# Mutational analysis of a minibinder against a DUF2262 domain-containing protein

The target is a DUF2262 domain-containing protein from Campylobacterales.

Target sequence: MSKIVKDKIFGEMEYKHSWIKRDSFIFLDKAYMVNVVAQAYRGDNILESQQFNYSNFRNYLEEHKEFIKKKLAEYCKVALNIDIALSECMEPKTIIFERDGSWGILFDSDYDIENGVALFFVNDEMKVDRQDIFL

Starting binder sequence: SKERRERRRQARDYILQIRRMLGRLRLIIQDMGRYDRLEARYNAIFAGAGANGENGLTPEQEAAAEQLIDDIDEAIDDAAEALR

Structure prediction before any mutation:
């Protein structure tokens, strides 16, 4: 059954194959409207680990901004064989909070339409790769 | 064109979503025949779209993908209930 929940940390979310909402997200000093996803099977609640990551992710990204830009730029250069501004290479579309405590940002890229790009965090390790590696 | 690129991105998004849902289903489903039939439907829908959706989907394929997502959701619900 489709339903709406008002989570104390995420706010109002709708279940559509996971808990989802639309929200604004600042990436490289520019605002985007993105999907925010808290992964769940139908009937499952949002987990405290997902709430914890959501509460902290904006501060985390700002704190590590220079390292993140470096990792993304390295991926563009090495994997995509391009050396252009990150804002022209990729656009954030979705932020996912997994039940195992990992989380990440999915980007579209005109330079790899089929695979996309993901910046993700697993066991306190930051990784950049194709979206299917994270998902 | 921008429209062609958007159709390719949309196809990629369906592929990733369905593959992820099938992976989750496989972890808990006991009826492997049902799993195999759902996987076969996935393969049939995306046979012409390319491995990563580089050819895009027709409106008919999009509708079939949406229905498949709903059917996999139902299978997940059924499999999870069977474990309780």
């Amino acid at each position: 059954m489709s339903k709406i929940v008002k989570d104390k940390i995420f706010g109002e979310m709708e279940y559509k194959h996971s808990w989802i909402k639309r929200d604004s997200f600042i990436f490289l000093d520019k605002a985007y409207m993105v999907n925010v996803v808290a992964q769940a099977y139908r009937g499952d609640n949002i987990l405290e680990s997902q709430q914890f990551n959501y509460s902290n992710f904006r501060n985390y990204l700002e704190e590590h901004k220079e390292f993140i830009k470096k990792k993304l730029a390295e991926y563009c250069k090495v994997a995509l064989n391009i050396d252009i501004a990150l804002s022209e290479c990729m656009e954030p579309k979705t932020i996912i909070f997994e039940r195992d405590g990992s989380w990440g940002i999915l980007f579209d890229s005109d330079y790899d339409i089929e695979n996309g790009v993901a910046l993700f965090f697993v066991n306190d390790e930051m990784k950049v790769d194709r979206q299917d590696i994270f998902l | 064109s921008k429209e062609r690129r958007e159709r390719r991105r949309q196809a990629r998004d369906y592929i990733l979503q369905i593959r992820r849902m099938l992976g989750r289903l496989r972890l808990i489903i006991q009826d492997m025949g049902r799993y195999d039939r759902l996987e076969a439907r996935y393969n049939a829908i995306f046979a012409g779209a390319g491995a990563n959706g580089e050819n895009g989907l027709t409106p008919e394929q999009e509708a079939a993908a949406e229905q498949l997502i709903d059917d996999i959701d139902e299978a997940i619900d059924d499999a999870a209930e069977a474990l309780r």

All structures described here, and all gains, losses and neutral effects, are computed rather than measured.

## 1. Binder positions 24 and 52

With arginine 24 mutated to glutamate and asparagine 52 to aspartate, the predicted interaction with the target suffers. In the starting binder, Arg24 lies against target Gln39 and forms a salt bridge with target Glu98, while the loop residue Asn52 touches target Glu114. The variant cannot be placed reliably, so the cause is unclear. The starting design remains the incumbent.

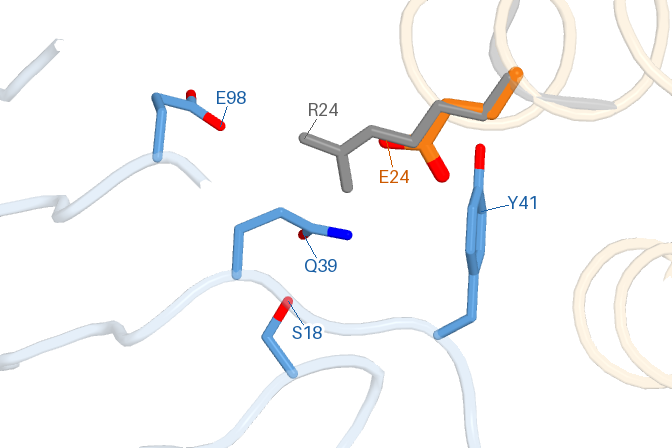
Arginine 24 (gray) to glutamate (orange), overlaid on the starting pose, with target Gln39, Tyr41 and Glu98 in blue. The close-ups each come from a single predicted structure, whose polar contacts are dashed; a bond that most other predictions lack is treated as absent in the text.

## 2. Binder positions 20 and 24

Mutating arginine 20 to lysine and arginine 24 to aspartate puts the predicted affinity far ahead of the incumbent's. On the binder's first helix, Lys20 keeps the salt bridge to target Glu98 and packs against target Gln39 instead of Leu135. Asp24 gives up arginine's contacts to touch and hydrogen-bond with target Tyr41.

Binder Met21 also meets that tyrosine, while binder Glu66 and Asp70 gain hydrogen bonds to target His17 and Arg42, respectively. The shorter side chains may let the helices settle more closely, though neither can be credited alone. Both mutations are carried forward.

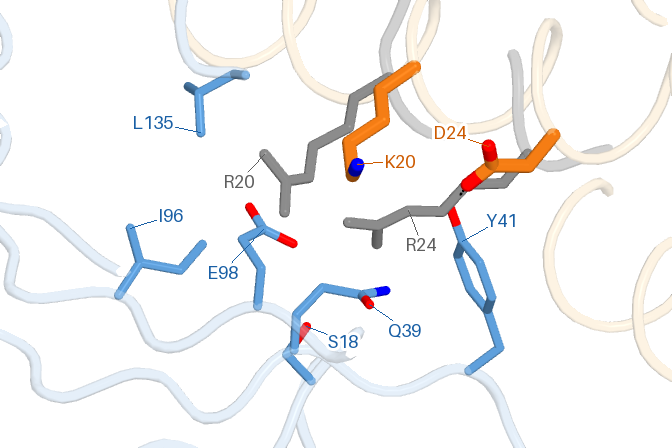
Arginine 20 to lysine and arginine 24 to aspartate, with target Gln39, Tyr41, Glu98 and Leu135.

## 3. Binder positions 52 and 76

This step takes asparagine 52 to aspartate and isoleucine 76 to phenylalanine; versus the incumbent, the variant is predicted to bind far more weakly. No dependable complex emerges. In the incumbent, Ile76 on the third helix rests against target Tyr41, and Asn52 against target Glu114. A carboxylate beside that glutamate could be repelled, but the two mutations are not separated.

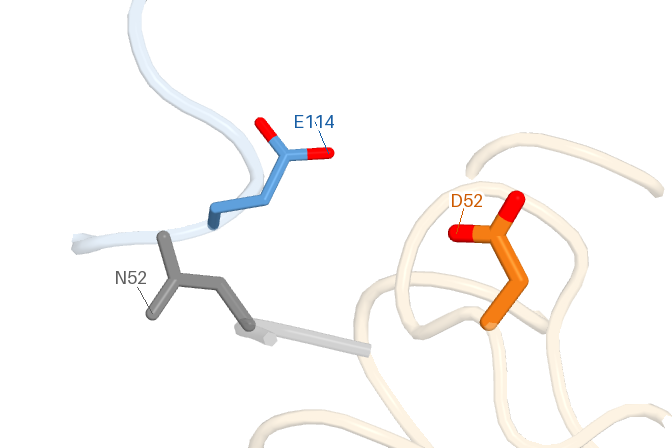
Asparagine 52 to aspartate, overlaid on the incumbent's pose beside target Glu114.

## 4. Binder positions 3 and 24

If glutamate 3 is changed to arginine and aspartate 24 to glutamate, the binder's hold is expected to loosen. Position 3 makes no lasting contact in either form. Binder Glu24 still touches target Tyr41 but lacks the hydrogen bond, suggesting that one extra methylene misplaces the carboxylate. Asp24 stays.

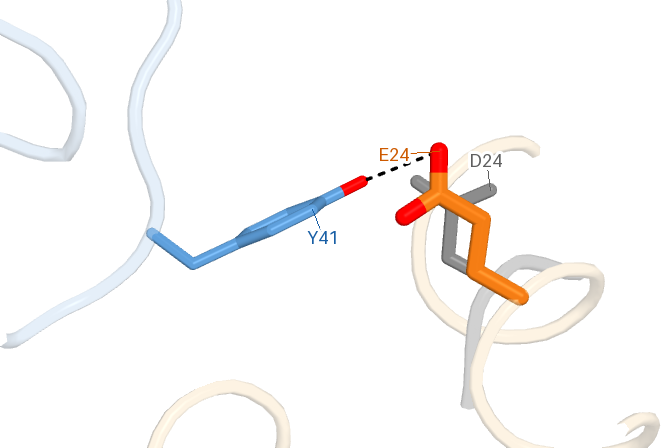
Aspartate 24 to glutamate, with target Tyr41.

## 5. Binder positions 20 and 69

On mutation of lysine 20 to leucine and isoleucine 69 to threonine, the modelled interaction suffers severely. Leucine cannot reproduce lysine's salt bridge to target Glu98, and threonine offers less nonpolar surface where Ile69 meets target His17. Either loss could matter, although the variant's placement is too uncertain to confirm this.

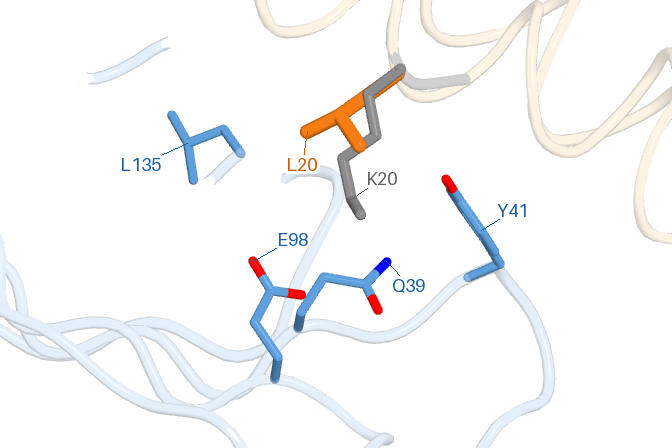
Lysine 20 to leucine, overlaid on the incumbent's pose near target Gln39, Glu98 and Leu135.

## 6. Binder positions 27 and 78

With leucine 27 changed to aspartate and aspartate 78 to glutamate, the computed affinity comes out about even with the incumbent's. Neither position engages the target consistently, before or after, which probably explains why even an added charge is tolerated. Neither mutation is retained.

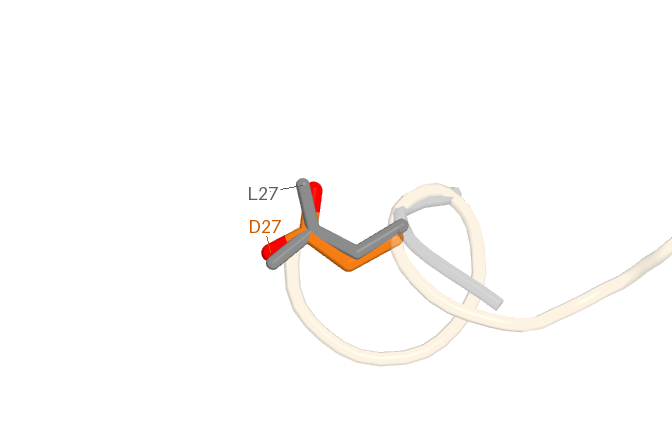
Leucine 27 to aspartate, with no target residue near enough to draw.

## 7. Binder positions 9 and 16

The next variant changes arginine 9 to tyrosine and leucine 16 to lysine, and is predicted to bind much more weakly than the incumbent. Binder Arg9 pairs with target Asp108 and Asp110, while Leu16 sits against target Asp132 and Leu135. Tyrosine cannot form those salt bridges, and lysine brings charge to a partly hydrophobic contact. Without a trustworthy pose, the cost of each remains unknown.

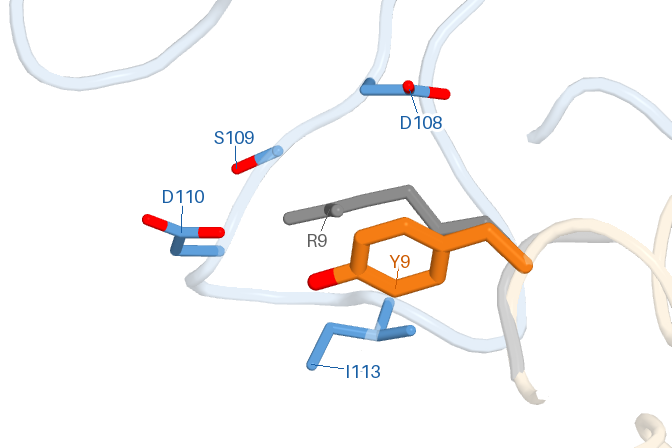
Arginine 9 to tyrosine, overlaid on the incumbent's pose near target Asp108, Asp110 and Ile113.

## 8. Binder positions 9 and 77

Provided arginine 9 is mutated to isoleucine and aspartate 77 to glutamate, the binder's hold is predicted to tighten. Ile9 still packs against target Asp108 but forfeits both salt bridges, and binder Arg5 loses touch with target Ile113. Glu77 lies against target Arg42, which the shorter aspartate only grazes.

That extra reach may help, as may less crowding of positive charge on the binder's first helix. Position 9 apparently needs no salt bridge in this setting. Both mutations enter the incumbent.

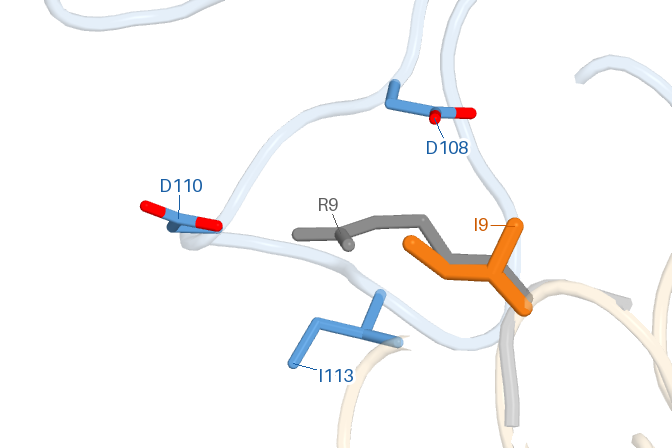
Arginine 9 to isoleucine, with target Asp108, Asp110 and Ile113.

## 9. Binder positions 13 and 16

When aspartate 13 goes to proline and leucine 16 to histidine, the predicted interaction suffers greatly. The binder shifts: Pro13 meets target His17, and His16 hydrogen-bonds to target Glu98 while still touching Leu135. Despite further new contacts, binder Arg8 loses target Ile113 and Glu114, and binder Ile9 loses target Asp108. Proline lacks a backbone amide hydrogen and may distort the helix that aligns these residues.

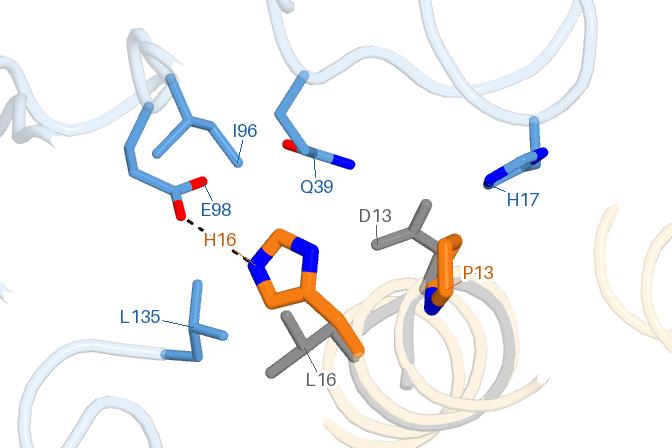
Leucine 16 to histidine and aspartate 13 to proline, with the incumbent overlaid on the variant's pose near target His17, Glu98 and Leu135.

## 10. Binder positions 52 and 80

Changing asparagine 52 to aspartate and alanine 80 to glutamate leaves the modelled affinity far behind the incumbent's. The binder adopts a different pose, in which position 52 no longer touches target Glu114 and position 80 still has no stable partner. Repulsion from Glu114 would fit every Asp52 variant, although each carries a second mutation.

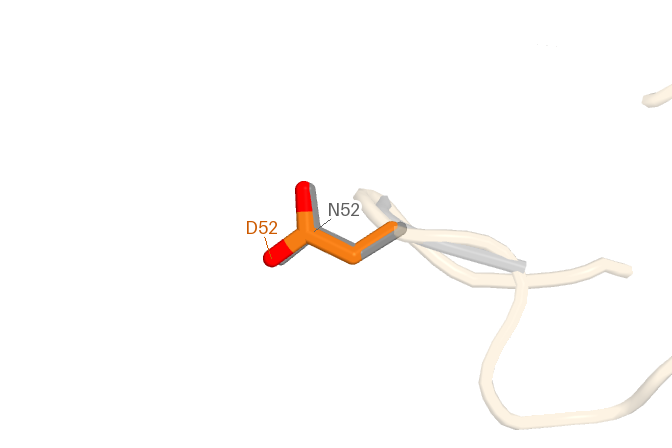
Asparagine 52 to aspartate, with the incumbent overlaid on the variant's pose and no target residue close enough to show.

## 11. Binder positions 66 and 74

Here glutamate 66 goes to aspartate and glutamate 74 to alanine; against the incumbent, predicted binding is far weaker. Binder Glu66 hydrogen-bonds to target His17, whereas Glu74 only brushes target Arg42. Aspartate may be too short to reach the histidine, but the variant yields no reliable structure in which to check.

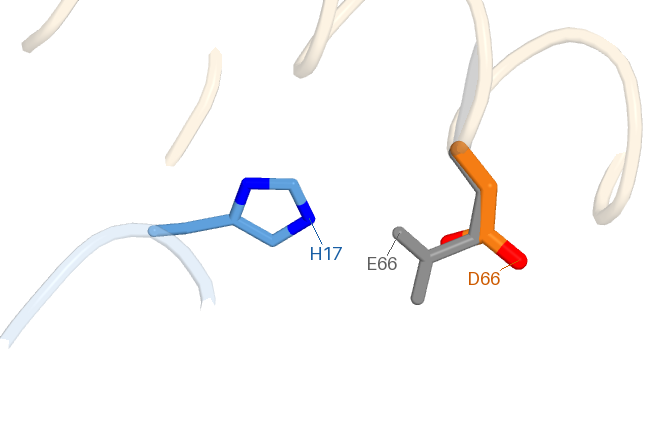
Glutamate 66 to aspartate, overlaid on the incumbent's pose beside target His17.

## 12. Binder positions 6 and 73

If glutamate 6 is mutated to arginine and aspartate 73 to glutamate, the binder's grip is expected to stay about the same. Position 6 remains without a steady partner. Glu73 preserves hydrogen bonds to target Tyr15 and the Arg42 backbone, adds one to target His17, and packs against Tyr15 instead of Tyr41. Target Arg42 gains a salt bridge with binder Glu77 but loses a backbone hydrogen bond with binder Asp70. These exchanges plausibly cancel, and the incumbent stands.

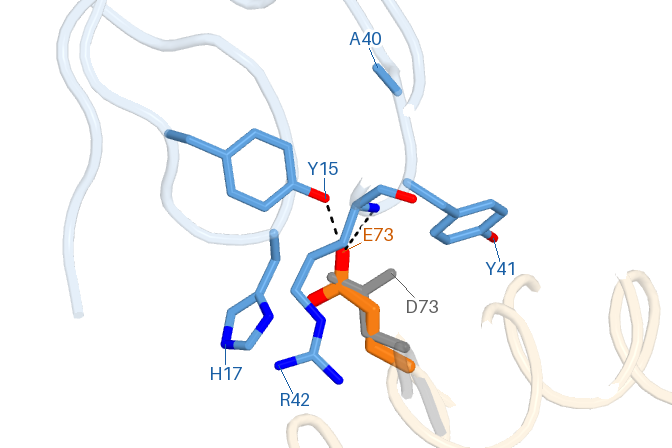
Aspartate 73 to glutamate, with target Tyr15, His17, Tyr41 and Arg42.

## 13. Binder positions 17 and 24

With glutamine 17 changed to threonine and aspartate 24 to tyrosine, the computed interaction suffers badly. Position 17 loses only a glancing contact with target His17. Binder Tyr24 touches target Tyr41 without aspartate's hydrogen bond, binder Met21 leaves Tyr41, and binder Glu66 loses its bond to His17. The bulky ring may hold the surfaces apart, outweighing a new salt bridge from binder Glu77 to target Arg42.

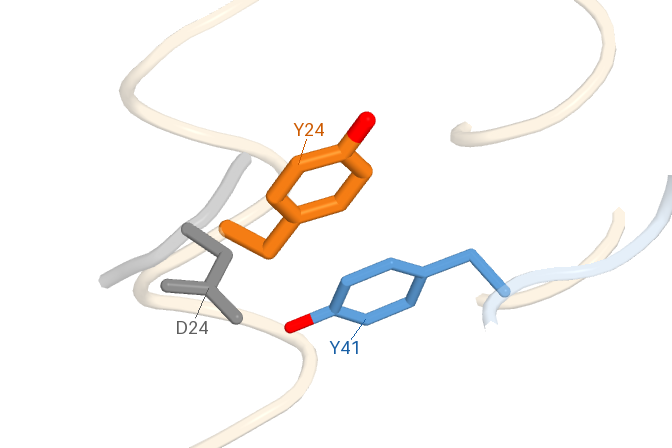
Aspartate 24 to tyrosine, with target Tyr41.

## 14. Binder positions 5 and 76

After mutation of arginine 5 to lysine and isoleucine 76 to tyrosine, the predicted affinity is roughly level with the incumbent's. Lys5 keeps the salt bridge to target Asp110 and also touches Ile113. Tyr76 maintains packing against target Tyr41, although binder Asp73 loses its own. Position 76 thus seems able to accept a ring, which points further towards Asp52 as the problem in step 3. The incumbent is unchanged.

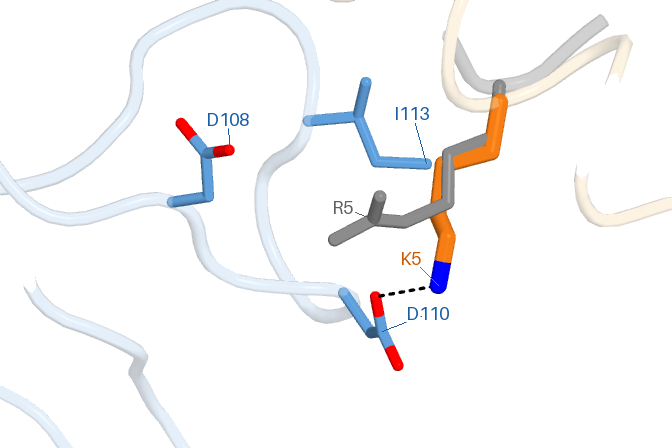
Arginine 5 to lysine, with target Asp108, Asp110 and Ile113.

## 15. Binder positions 16 and 77

A variant taking leucine 16 to phenylalanine and glutamate 77 to arginine is predicted to bind far less tightly than the incumbent. The pose shifts, with position 16 losing target Asp132 and Leu135 and position 77 losing target Arg42. Binder Ile9, Lys20 and Asp70 also shed contacts. The ring may fit poorly in leucine's place, and Arg77 may repel the target arginine.

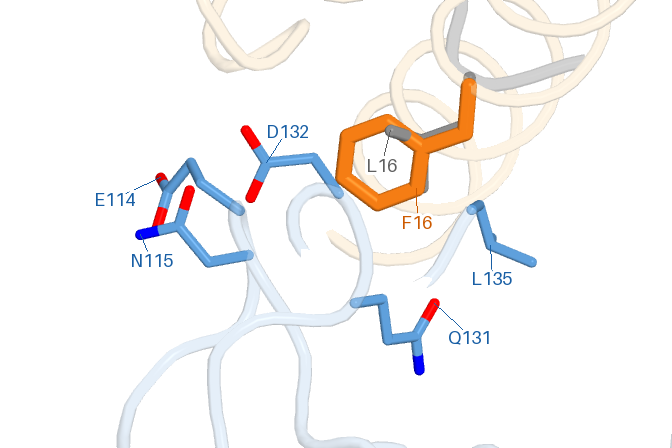
Leucine 16 to phenylalanine, with target Gln131, Asp132 and Leu135.

## 16. Binder positions 17 and 77

Once glutamine 17 is changed to asparagine and glutamate 77 to aspartate, the binder's hold is expected to loosen sharply. The binder docks differently, with Asn17 against target Tyr41 and hydrogen-bonded to the backbone of target Arg42, while Asp77 has no lasting contact. Since earlier incumbents accommodate Asp77, its shorter reach alone does not readily explain so large a loss.

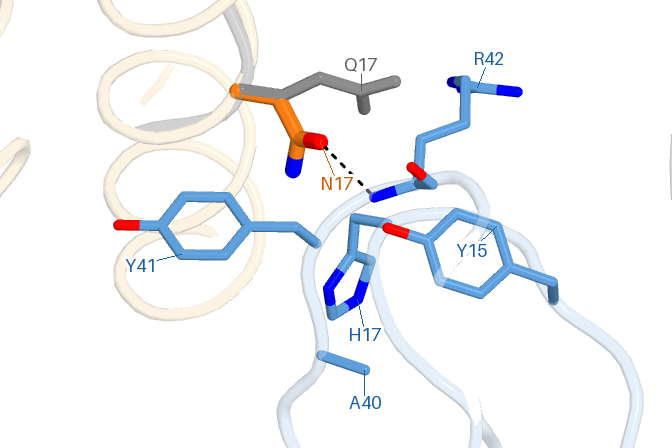
Glutamine 17 to asparagine, with the incumbent overlaid on the variant's pose near target His17, Tyr41 and Arg42.

## 17. Binder positions 15 and 20

With isoleucine 15 mutated to arginine and lysine 20 to arginine, the predicted interaction benefits. Whereas Ile15 has no steady partner, Arg15 hydrogen-bonds to the backbone of target Glu114. Arg20 retains the salt bridge to target Glu98 and the packing against Gln39, and also reaches target Leu135. Either long side chain could account for the gain, and both are kept.

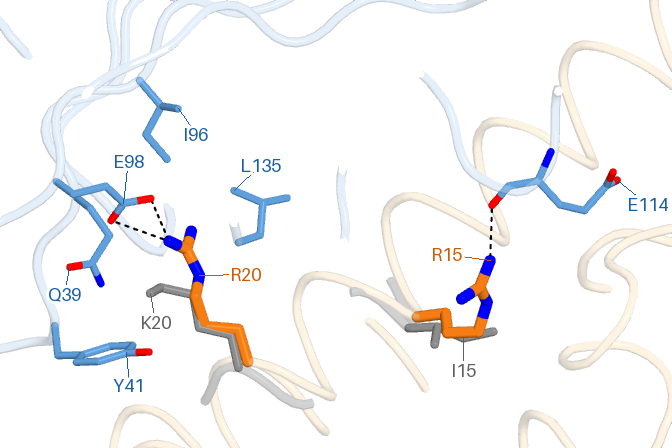
Lysine 20 to arginine and isoleucine 15 to arginine, with target Gln39, Glu98, Glu114 and Leu135.

## What the target asks of a binder

The step 17 variant ranks best overall, with predicted binding far stronger than that of the starting design.

Final binder sequence: SKERRERRIQARDYRLQIRRMLGDLRLIIQDMGRYDRLEARYNAIFAGAGANGENGLTPEQEAAAEQLIDDIDEAIEDAAEALR

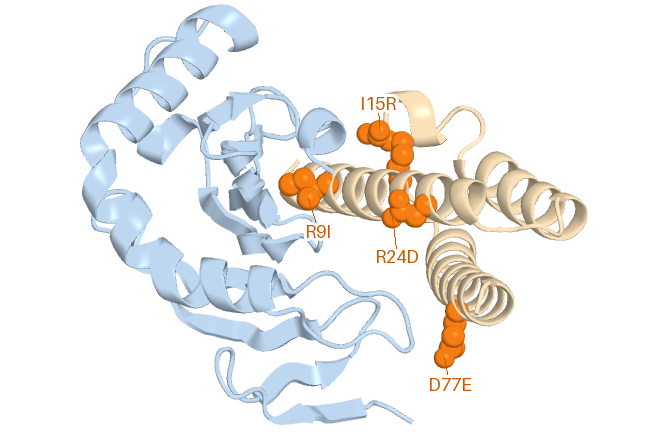
The final complex, with the target pale blue, the binder pale orange and side chains that differ from the start as orange spheres.

On the binder's first helix, the predictions favor long cationic side chains: Arg5, Arg8, Arg12 and Arg20 pair with target Asp110, Glu114, Asp108 and Glu98, respectively, and Arg15 reaches the target backbone. Lysine also serves at positions 5 and 20. Between these charges, aliphatic residues are favored, with Ile9 against target Asp108 and Leu16 against target Gln131, Asp132 and Leu135.

Around target Tyr41, they favor packing from binder Met21 and Ile76 (or Tyr76) and a short hydrogen-bonding aspartate at position 24. The binder's third helix presents mostly acidic residues to target Tyr15, His17 and Arg42, through Glu66, Asp70, Asp73 and Glu77, with Ile69 resting on the histidine.

The predictions argue against aspartate at binder position 52, proline within the first helix, charged or aromatic residues at 16, leucine at 20, larger residues at 24, a shorter acid at 66 and positive charge at 77. Because every step pairs two mutations, each of these preferences remains an inference.